Designing a minibinder for a group-specific protein from Bacilli

The target is a Bacilli protein annotated as "group-specific protein", or possibly one domain of it. Its site is mostly helical, mixing nonpolar and polar side chains beside a glutamate-rich loop.

Target sequence: MFKDLSPNIKSSITRSITQTFEQYMSNIEWSEERFSIDDYFSSWREYITTKALWYNKIPDAMKQDPKFHQDLADRINEIIERILSEPPSEEQIATIQMMQEELGTHYEYECKAEALYVENILKNYIQNQR

The starting binder has 88 residues, with two helices and a looped tail: MSIEEEIEEKADKLLKGAERNLVELIEKRRENREKLAAGEVDPEKGEKEDERLARRIERYKKRLKFMRRLYISRSFFLIFNYGFLAAN

The two are predicted to dock like this:
């Protein structure tokens, strides 16, 4: 079912999953205590019905098919696990360390996506000082 | 096997890669302690690195618990909200 989709549609779905998860985590400031599975999936529904280009390209019969639901769920789980498991790059670590020494901050991060969030926060602090 | 047990077993399998990252952090701390004991690093820098690695290990343990909780909650959500992901 999912494997029958074009590579372009599969890539668009992957981007939707990554975008919605990373944006949601940014919105809750990567606070694991604030995470709500209901809120995350509500933001997923809003995104796919208003912004995702692939959504209207999927036949309605497929959208309602149990197999498609299961395939999409599996893909969501795979991508979220990848996002949370991928370590920060050495470049990210070095860049964040330099900014934190300059600012006197101590933000923590455990994965590449969280490191990107921290970099953005720190760049904004530096920009606002200028 | 109950649905809960199946979900927990799948969570264990999915987290094996992340658990290896924790093992790598623990190994890095052990290596730094060996260098410190052998006099192969500056004592002050070696102790600061040990403290940094210790804090990171504890944070990563918390992250693993979150990843497990997130997987389990997603799995239950998807079972009880069939069609929510894509259906109109």
């Amino acid at each position: 079912m999912f494997k029958d989709l074009s590579p372009n549609i599969k890539s668009s779905i992957t981007r939707s999953i990554t975008q919605t998860f990373e944006q949601y985590m940014s919105n809750i400031e990567w606070s694991e205590e604030r995470f709500s599975i209901d809120d995350y999936f509500s933001s997923w529904r809003e995104y796919i019905t208003t912004k995702a280009l692939w959504y209207n390209k999927i036949p309605d019969a497929m959208k309602q098919d149990p197999k498609f639901h299961q395939d999409l769920a599996d893909r969501i789980n795979e991508i979220i696990e990848r996002i949370l498991s991928e370590p920060p790059s050495e470049e990210q670590i070095a860049t964040i360390q330099m900014m934190q020494e300059e600012l006197g901050t101590h933000y923590e991060y455990e994965c590449k996506a969280e490191a990107l969030y921290v970099e953005n926060i720190l760049k904004n602090y530096i920009q606002n000082q200028r | 096997m109950s649905i809960e047990e199946e979900i927990e077993e799948k969570a264990d399998k999915l987290l094996k890669g992340a658990e290896r990252n924790l093992v790598e952090l623990i190994e890095k701390r052990r290596e730094n302690r060996e260098k410190l004991a052998a006099g192969e690093v500056d004592p002050e820098k070696g102790e600061k690195e040990d403290e940094r690695l210790a804090r990171r290990i504890e944070r990563y343990k918390k992250r693993l618990k979150f990843m497990r909780r997130l997987y389990i909650s997603r799995s239950f959500f998807l079972i009880f909200n069939y069609g929510f992901l894509a259906a109109n």

Structures and outcomes alike are computed, not measured, with each effect coming from a comparison of predicted interfaces. Each candidate is made from, and judged against, the best design so far, called the incumbent.

Q: What verdict would you give Ala86 to Leu, in the binder's tail?

A: Unfavourable; predicted binding goes down. Alanine touches target Lys63 and Phe68 and makes a backbone hydrogen bond to Tyr55. Leucine keeps only Lys63, and neighbouring backbone bonds to target Arg45 and His69 disappear. The extra bulk may unseat the tail as it lies here.

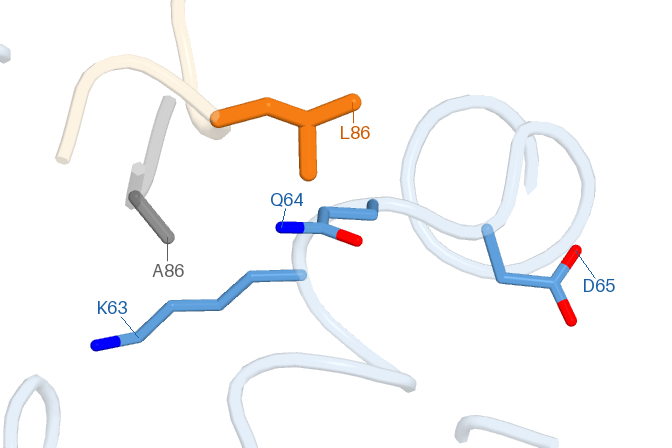
Ala86 to Leu, with the old binder overlaid on the new pose: old side chain gray, new one orange, and target Lys63, Gln64 and Asp65 blue. In every panel, a dashed line is a polar contact in that particular model; only those that persist from model to model count as bonds in the text.

Q: Does Arg69 to Met, in the second helix, weaken or strengthen binding?

A: Neither; predicted binding is steady. Arginine grazes target Glu32 and methionine grazes Phe35, so this peripheral charge seems dispensable. The incumbent stays.

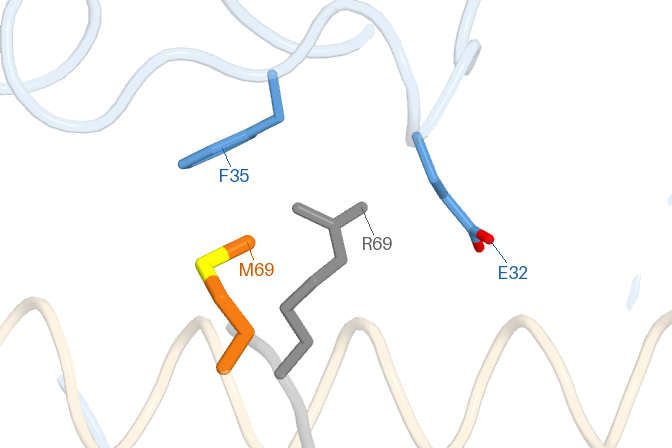
Arg69 to Met near target Glu32 and Phe35.

Q: Which better describes the candidate with Arg63 to Trp and Met67 to Ala, both in the second helix: a stronger binder or a weaker one?

A: A far weaker one, by prediction. Arg63 forms salt bridges with target Glu32 and Glu114, while Met67 rests against target Glu81, Leu84 and Ser85. The candidate cannot be placed reliably; lost charge, lost packing or both could be responsible.

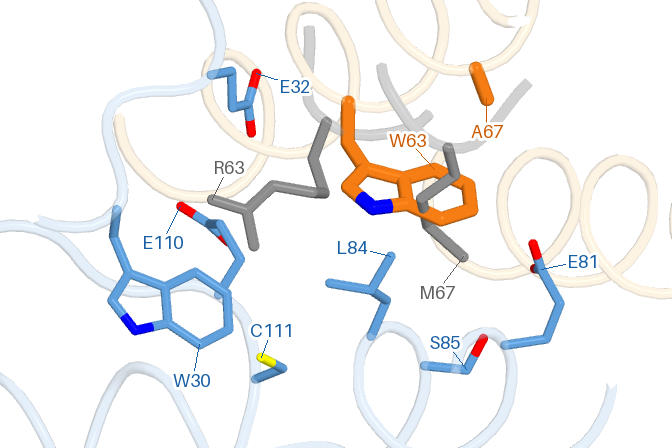
Arg63 to Trp and Met67 to Ala, overlaid on the earlier pose, near target Glu32, Leu84 and Glu110.

Q: Does Phe66 to Met, in the second helix, reduce affinity?

A: Yes, predicted affinity falls sharply. Both side chains touch target Met25, Glu32 and Phe35, but the binder shifts, losing hydrogen bonds to target Asn77 and Ser85. A rigid ring may seat the helix better than a flexible chain.

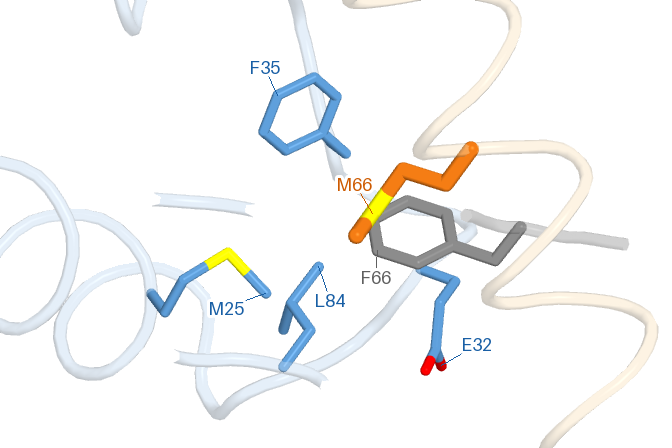
Phe66 to Met among target Met25, Glu32, Phe35 and Leu84.

Q: With Arg63 to Glu and Tyr71 to Gln in the second helix, does the candidate bind more tightly or more loosely?

A: Far more loosely, the prediction says, and no trustworthy pose emerges. Tyr71 touches target Asn77 in the incumbent, while Arg63 pairs with glutamates. Reversing that charge plausibly causes repulsion, though neither replacement is isolated.

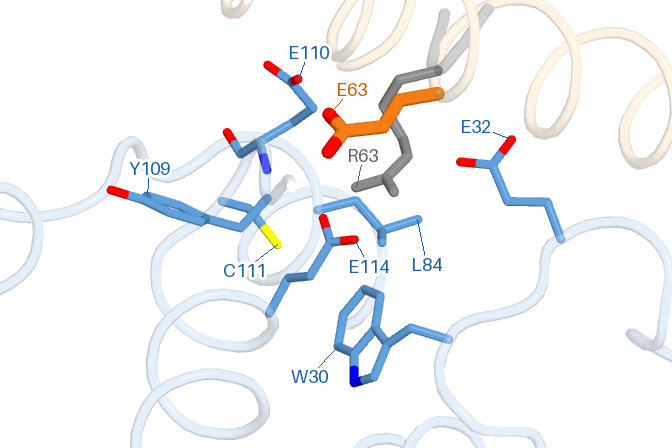
Arg63 to Glu, overlaid on the earlier pose, near target Glu32, Glu110 and Glu114.

Q: Is Asn88 to Phe, at the tail's tip, bad news for binding?

A: Yes, predicted binding suffers. A hydrogen bond to target Tyr55, which a phenyl ring cannot supply, gives way to packing against Asp60 and Lys63. Binder Phe77 also loses touch with target Ile37 and Asp38.

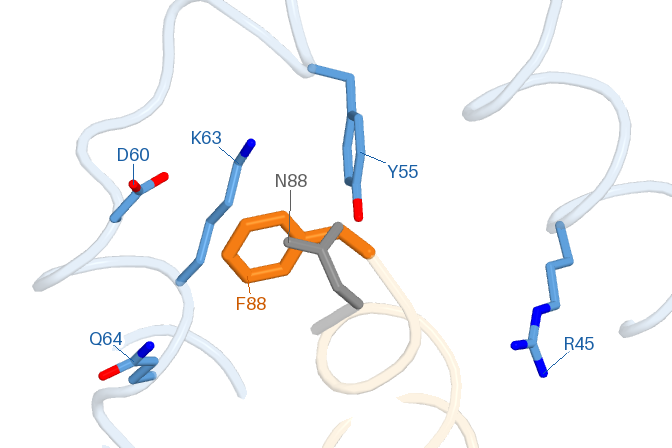
Asn88 to Phe near target Tyr55, Asp60 and Lys63.

Q: What verdict would you give Phe66 to Trp with Phe77 to Ile, both in the second helix?

A: Unfavourable; modelled binding goes down. Tryptophan keeps the old ring's partners and adds target Leu84, while isoleucine loses target Asp38. The tail also gives up contacts with target Phe41, Arg45 and His69, which may outweigh any gain. The starting design remains the incumbent.

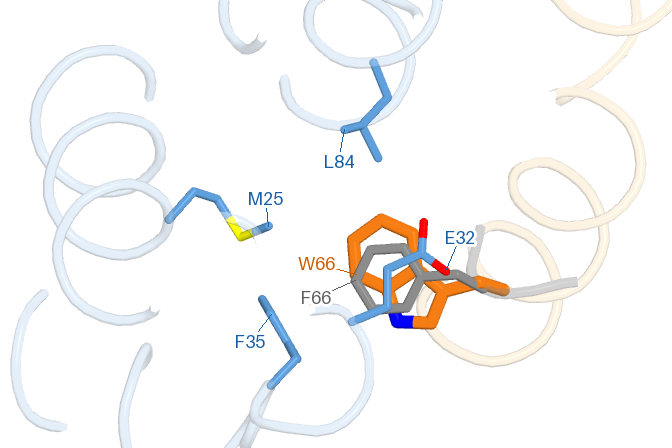
Phe66 to Trp among target Met25, Glu32, Phe35 and Leu84.

Q: Does Phe66 to Trp, paired with Tyr82 to Pro in the tail, weaken or strengthen binding?

A: It greatly strengthens predicted binding, and both replacements carry forward. Tryptophan again reaches target Leu84 and now hydrogen bonds to the backbone of Glu32. Proline gives up tyrosine's contacts with target Pro66 and His69 but might stiffen the tail. Neither earns the credit alone, especially as tryptophan also appears in a losing pair.

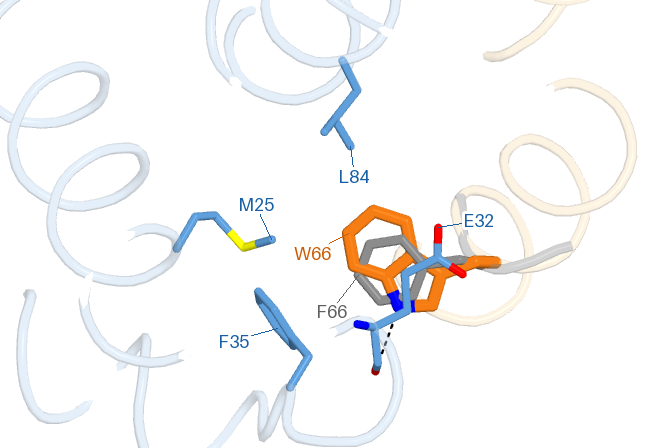
Phe66 to Trp beside target Met25, Glu32, Phe35 and Leu84.

Q: Does Arg74 to Leu, in the second helix, make a stronger binder than the new incumbent, or a weaker one?

A: A stronger one, by prediction, and it becomes the incumbent. Arginine lies against target Ile37, Phe41 and Ile80 and hydrogen bonds to Asn77. Leucine loses that bond but nestles among Ile37, Tyr40, Phe41, Ile76 and Asn77. This largely nonpolar patch probably suits an uncharged side chain better.

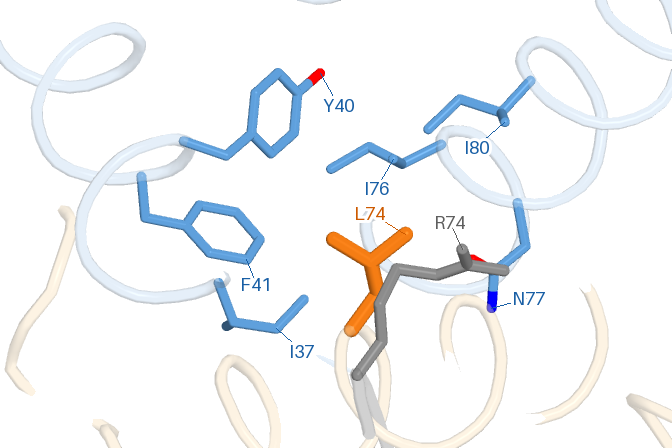
Arg74 to Leu among target Ile37, Tyr40, Phe41 and Ile76.

Q: Does Tyr71 to Leu with Ala86 to Leu reduce affinity?

A: No, predicted affinity seems steady, and the incumbent stays. Leu71 keeps target Asn77 but loses tyrosine's contacts with Ile80 and Glu81. Ala86 by now only brushes the target, so it may have little left to lose; Leu86 reaches target Asp60, Lys63 and Gln64.

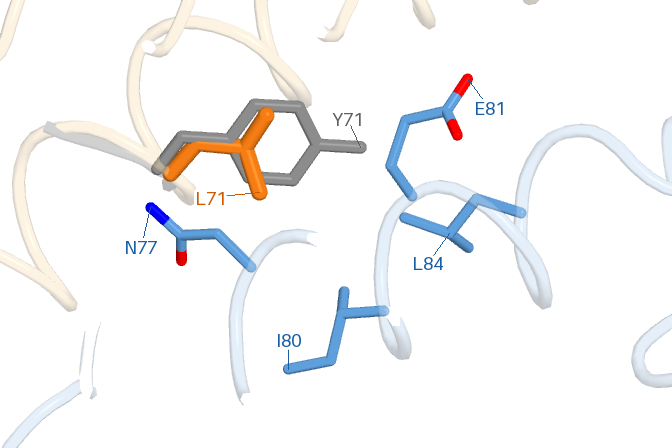
Tyr71 to Leu near target Asn77, Ile80 and Glu81.

Q: Would you expect tighter or looser binding from Arg52 to Phe with Tyr71 to Leu, both in the second helix?

A: Neither; the candidate is predicted to bind about as well and is set aside. Position 52 has no lasting target contact with either side chain, and Leu71 again holds only target Asn77.

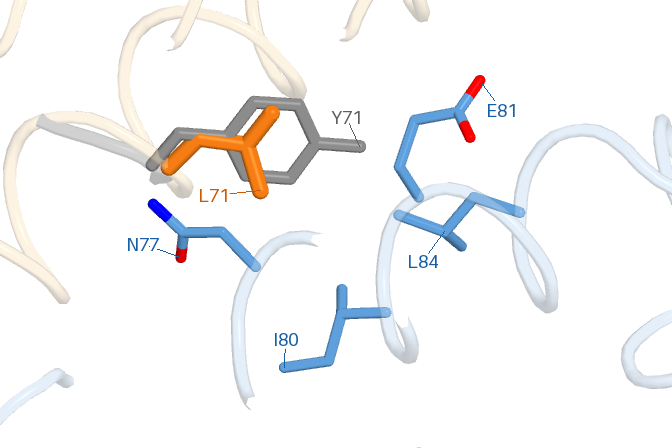
Tyr71 to Leu beside target Asn77, Ile80 and Glu81.

Q: Is Arg59 to Met, in the second helix, bad news when paired with Tyr71 to Leu?

A: No, the predicted effect is neutral, so the incumbent stays. Methionine touches target Glu108 but forfeits salt bridges to Glu108, Glu110 and Glu114. Binder Arg55 picks up target Glu108, perhaps compensating. Leu71 behaves as before.

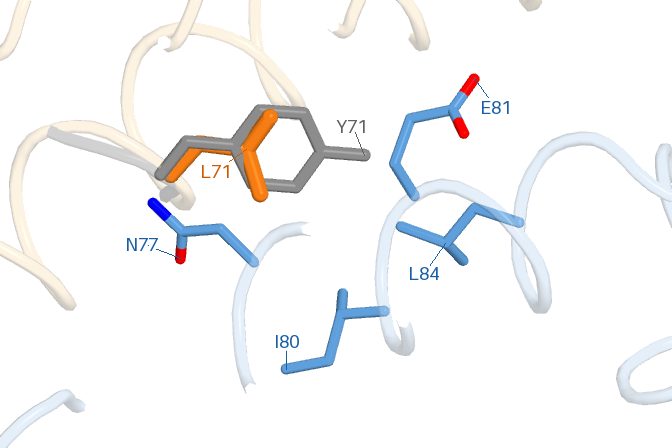
Tyr71 to Leu with target Asn77, Glu81 and Leu84.

Q: What verdict would you give Phe77 to Thr with Ala86 to Leu?

A: Neutral; computed binding is flat, and neither is kept. The smaller threonine retains target Phe41 but loses Ile37. Leu86 adds contacts with target Asp60 and Gln64 and a backbone bond to Arg45, so gains and losses may cancel.

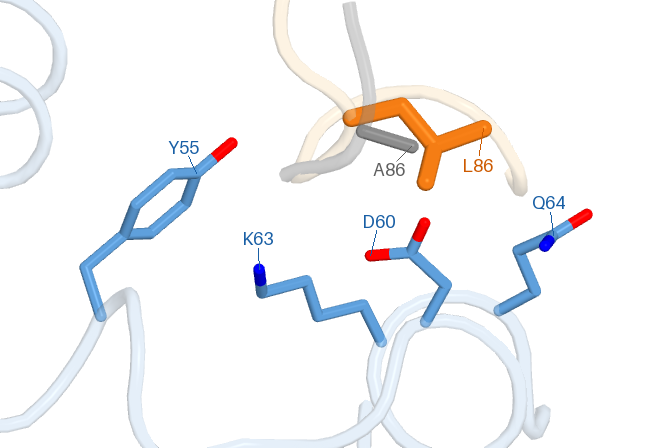
Ala86 to Leu near target Tyr55, Asp60, Lys63 and Gln64.

Q: Does Glu49 to Arg, in the second helix, weaken or strengthen binding alongside Tyr71 to Leu?

A: Neither; modelled binding is steady, and the incumbent stays. Neither charge at position 49 consistently reaches the target, while Leu71 again keeps target Asn77 alone.

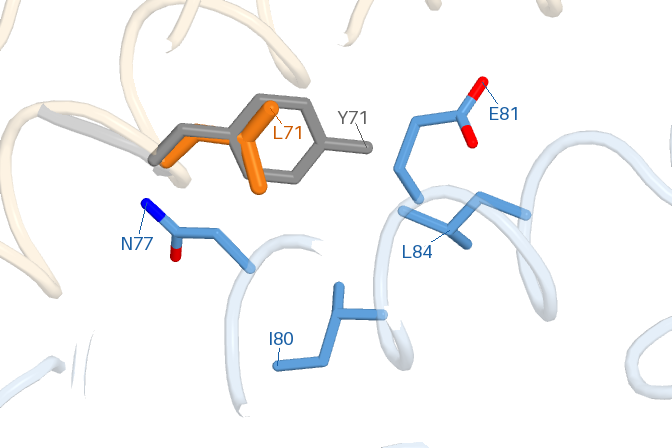
Tyr71 to Leu near target Asn77, Ile80 and Leu84.

Q: Which better describes Tyr71 to Leu by itself: stronger or weaker?

A: Neither; it is predicted to bind equivalently and is not kept. The backbone bond to target Asn77 survives, so tyrosine's ring and its hydrogen bond to target Glu81 appear dispensable. This also suggests that the replacements previously paired with it have little net effect.

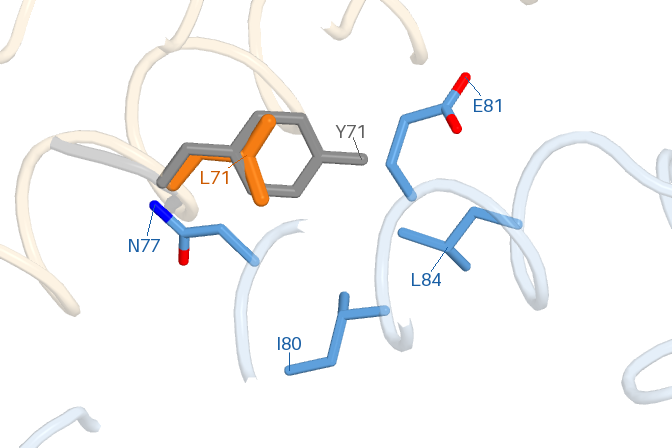
Tyr71 to Leu among target Asn77, Ile80, Glu81 and Leu84.

Q: Does Tyr60 to Asn with Ser75 to Thr, both in the second helix, reduce affinity?

A: No, predicted affinity seems steady, and neither is kept. Asparagine trades packing against target Glu110 for a hydrogen bond to it. Threonine preserves serine's hydroxyl and its bond to target Asn77 while adding contact with Ala73.

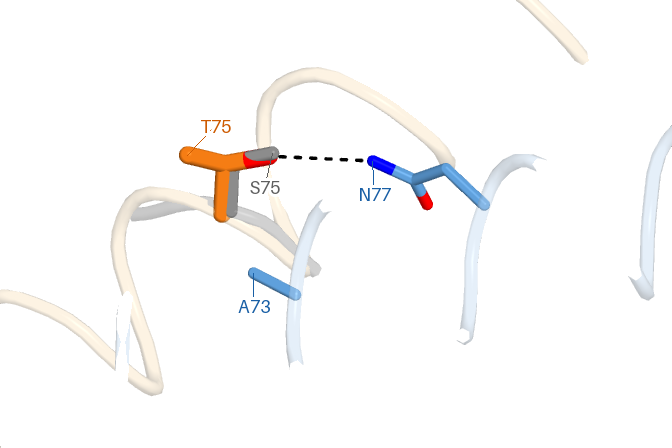
Ser75 to Thr near target Ala73 and Asn77.

The overall best design carries Phe66 to Trp, Arg74 to Leu and Tyr82 to Pro. It is predicted to bind far better than the start, with a confidently modelled interface.

Final sequence: MSIEEEIEEKADKLLKGAERNLVELIEKRRENREKLAAGEVDPEKGEKEDERLARRIERYKKRLKWMRRLYISLSFFLIFNPGFLAAN

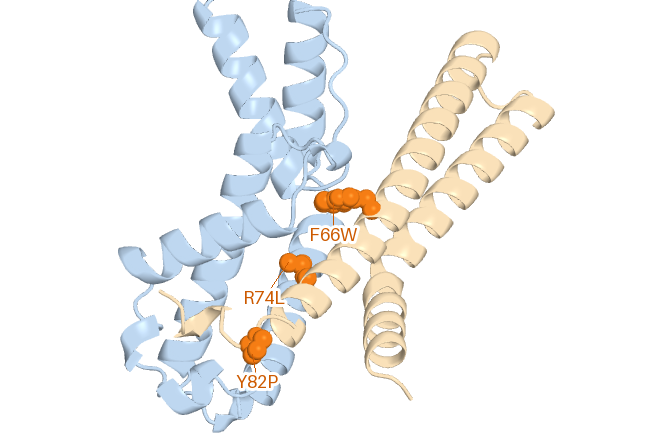
The final complex, with the target pale blue, the binder pale orange and side chains changed from the start as orange spheres.

The predictions favour an interface carried by the binder's second helix: an aromatic ring at 66 against target Met25 and Phe35, leucine at 74 against target Ile37 and Phe41, and probably arginine at 63 facing the target's glutamates. They favour tryptophan at 66 together with proline at 82, and tolerate the changes tried at binder positions 49, 52, 59 and 69, as well as leucine at 71.

They disfavour methionine at 66 and the paired replacements that remove the positive charge at 63. Bulk at 86 or 88 is also disfavoured in the starting design, where those tail residues hydrogen bond to the target, although leucine at 86 is tolerated once that position is only loosely engaged.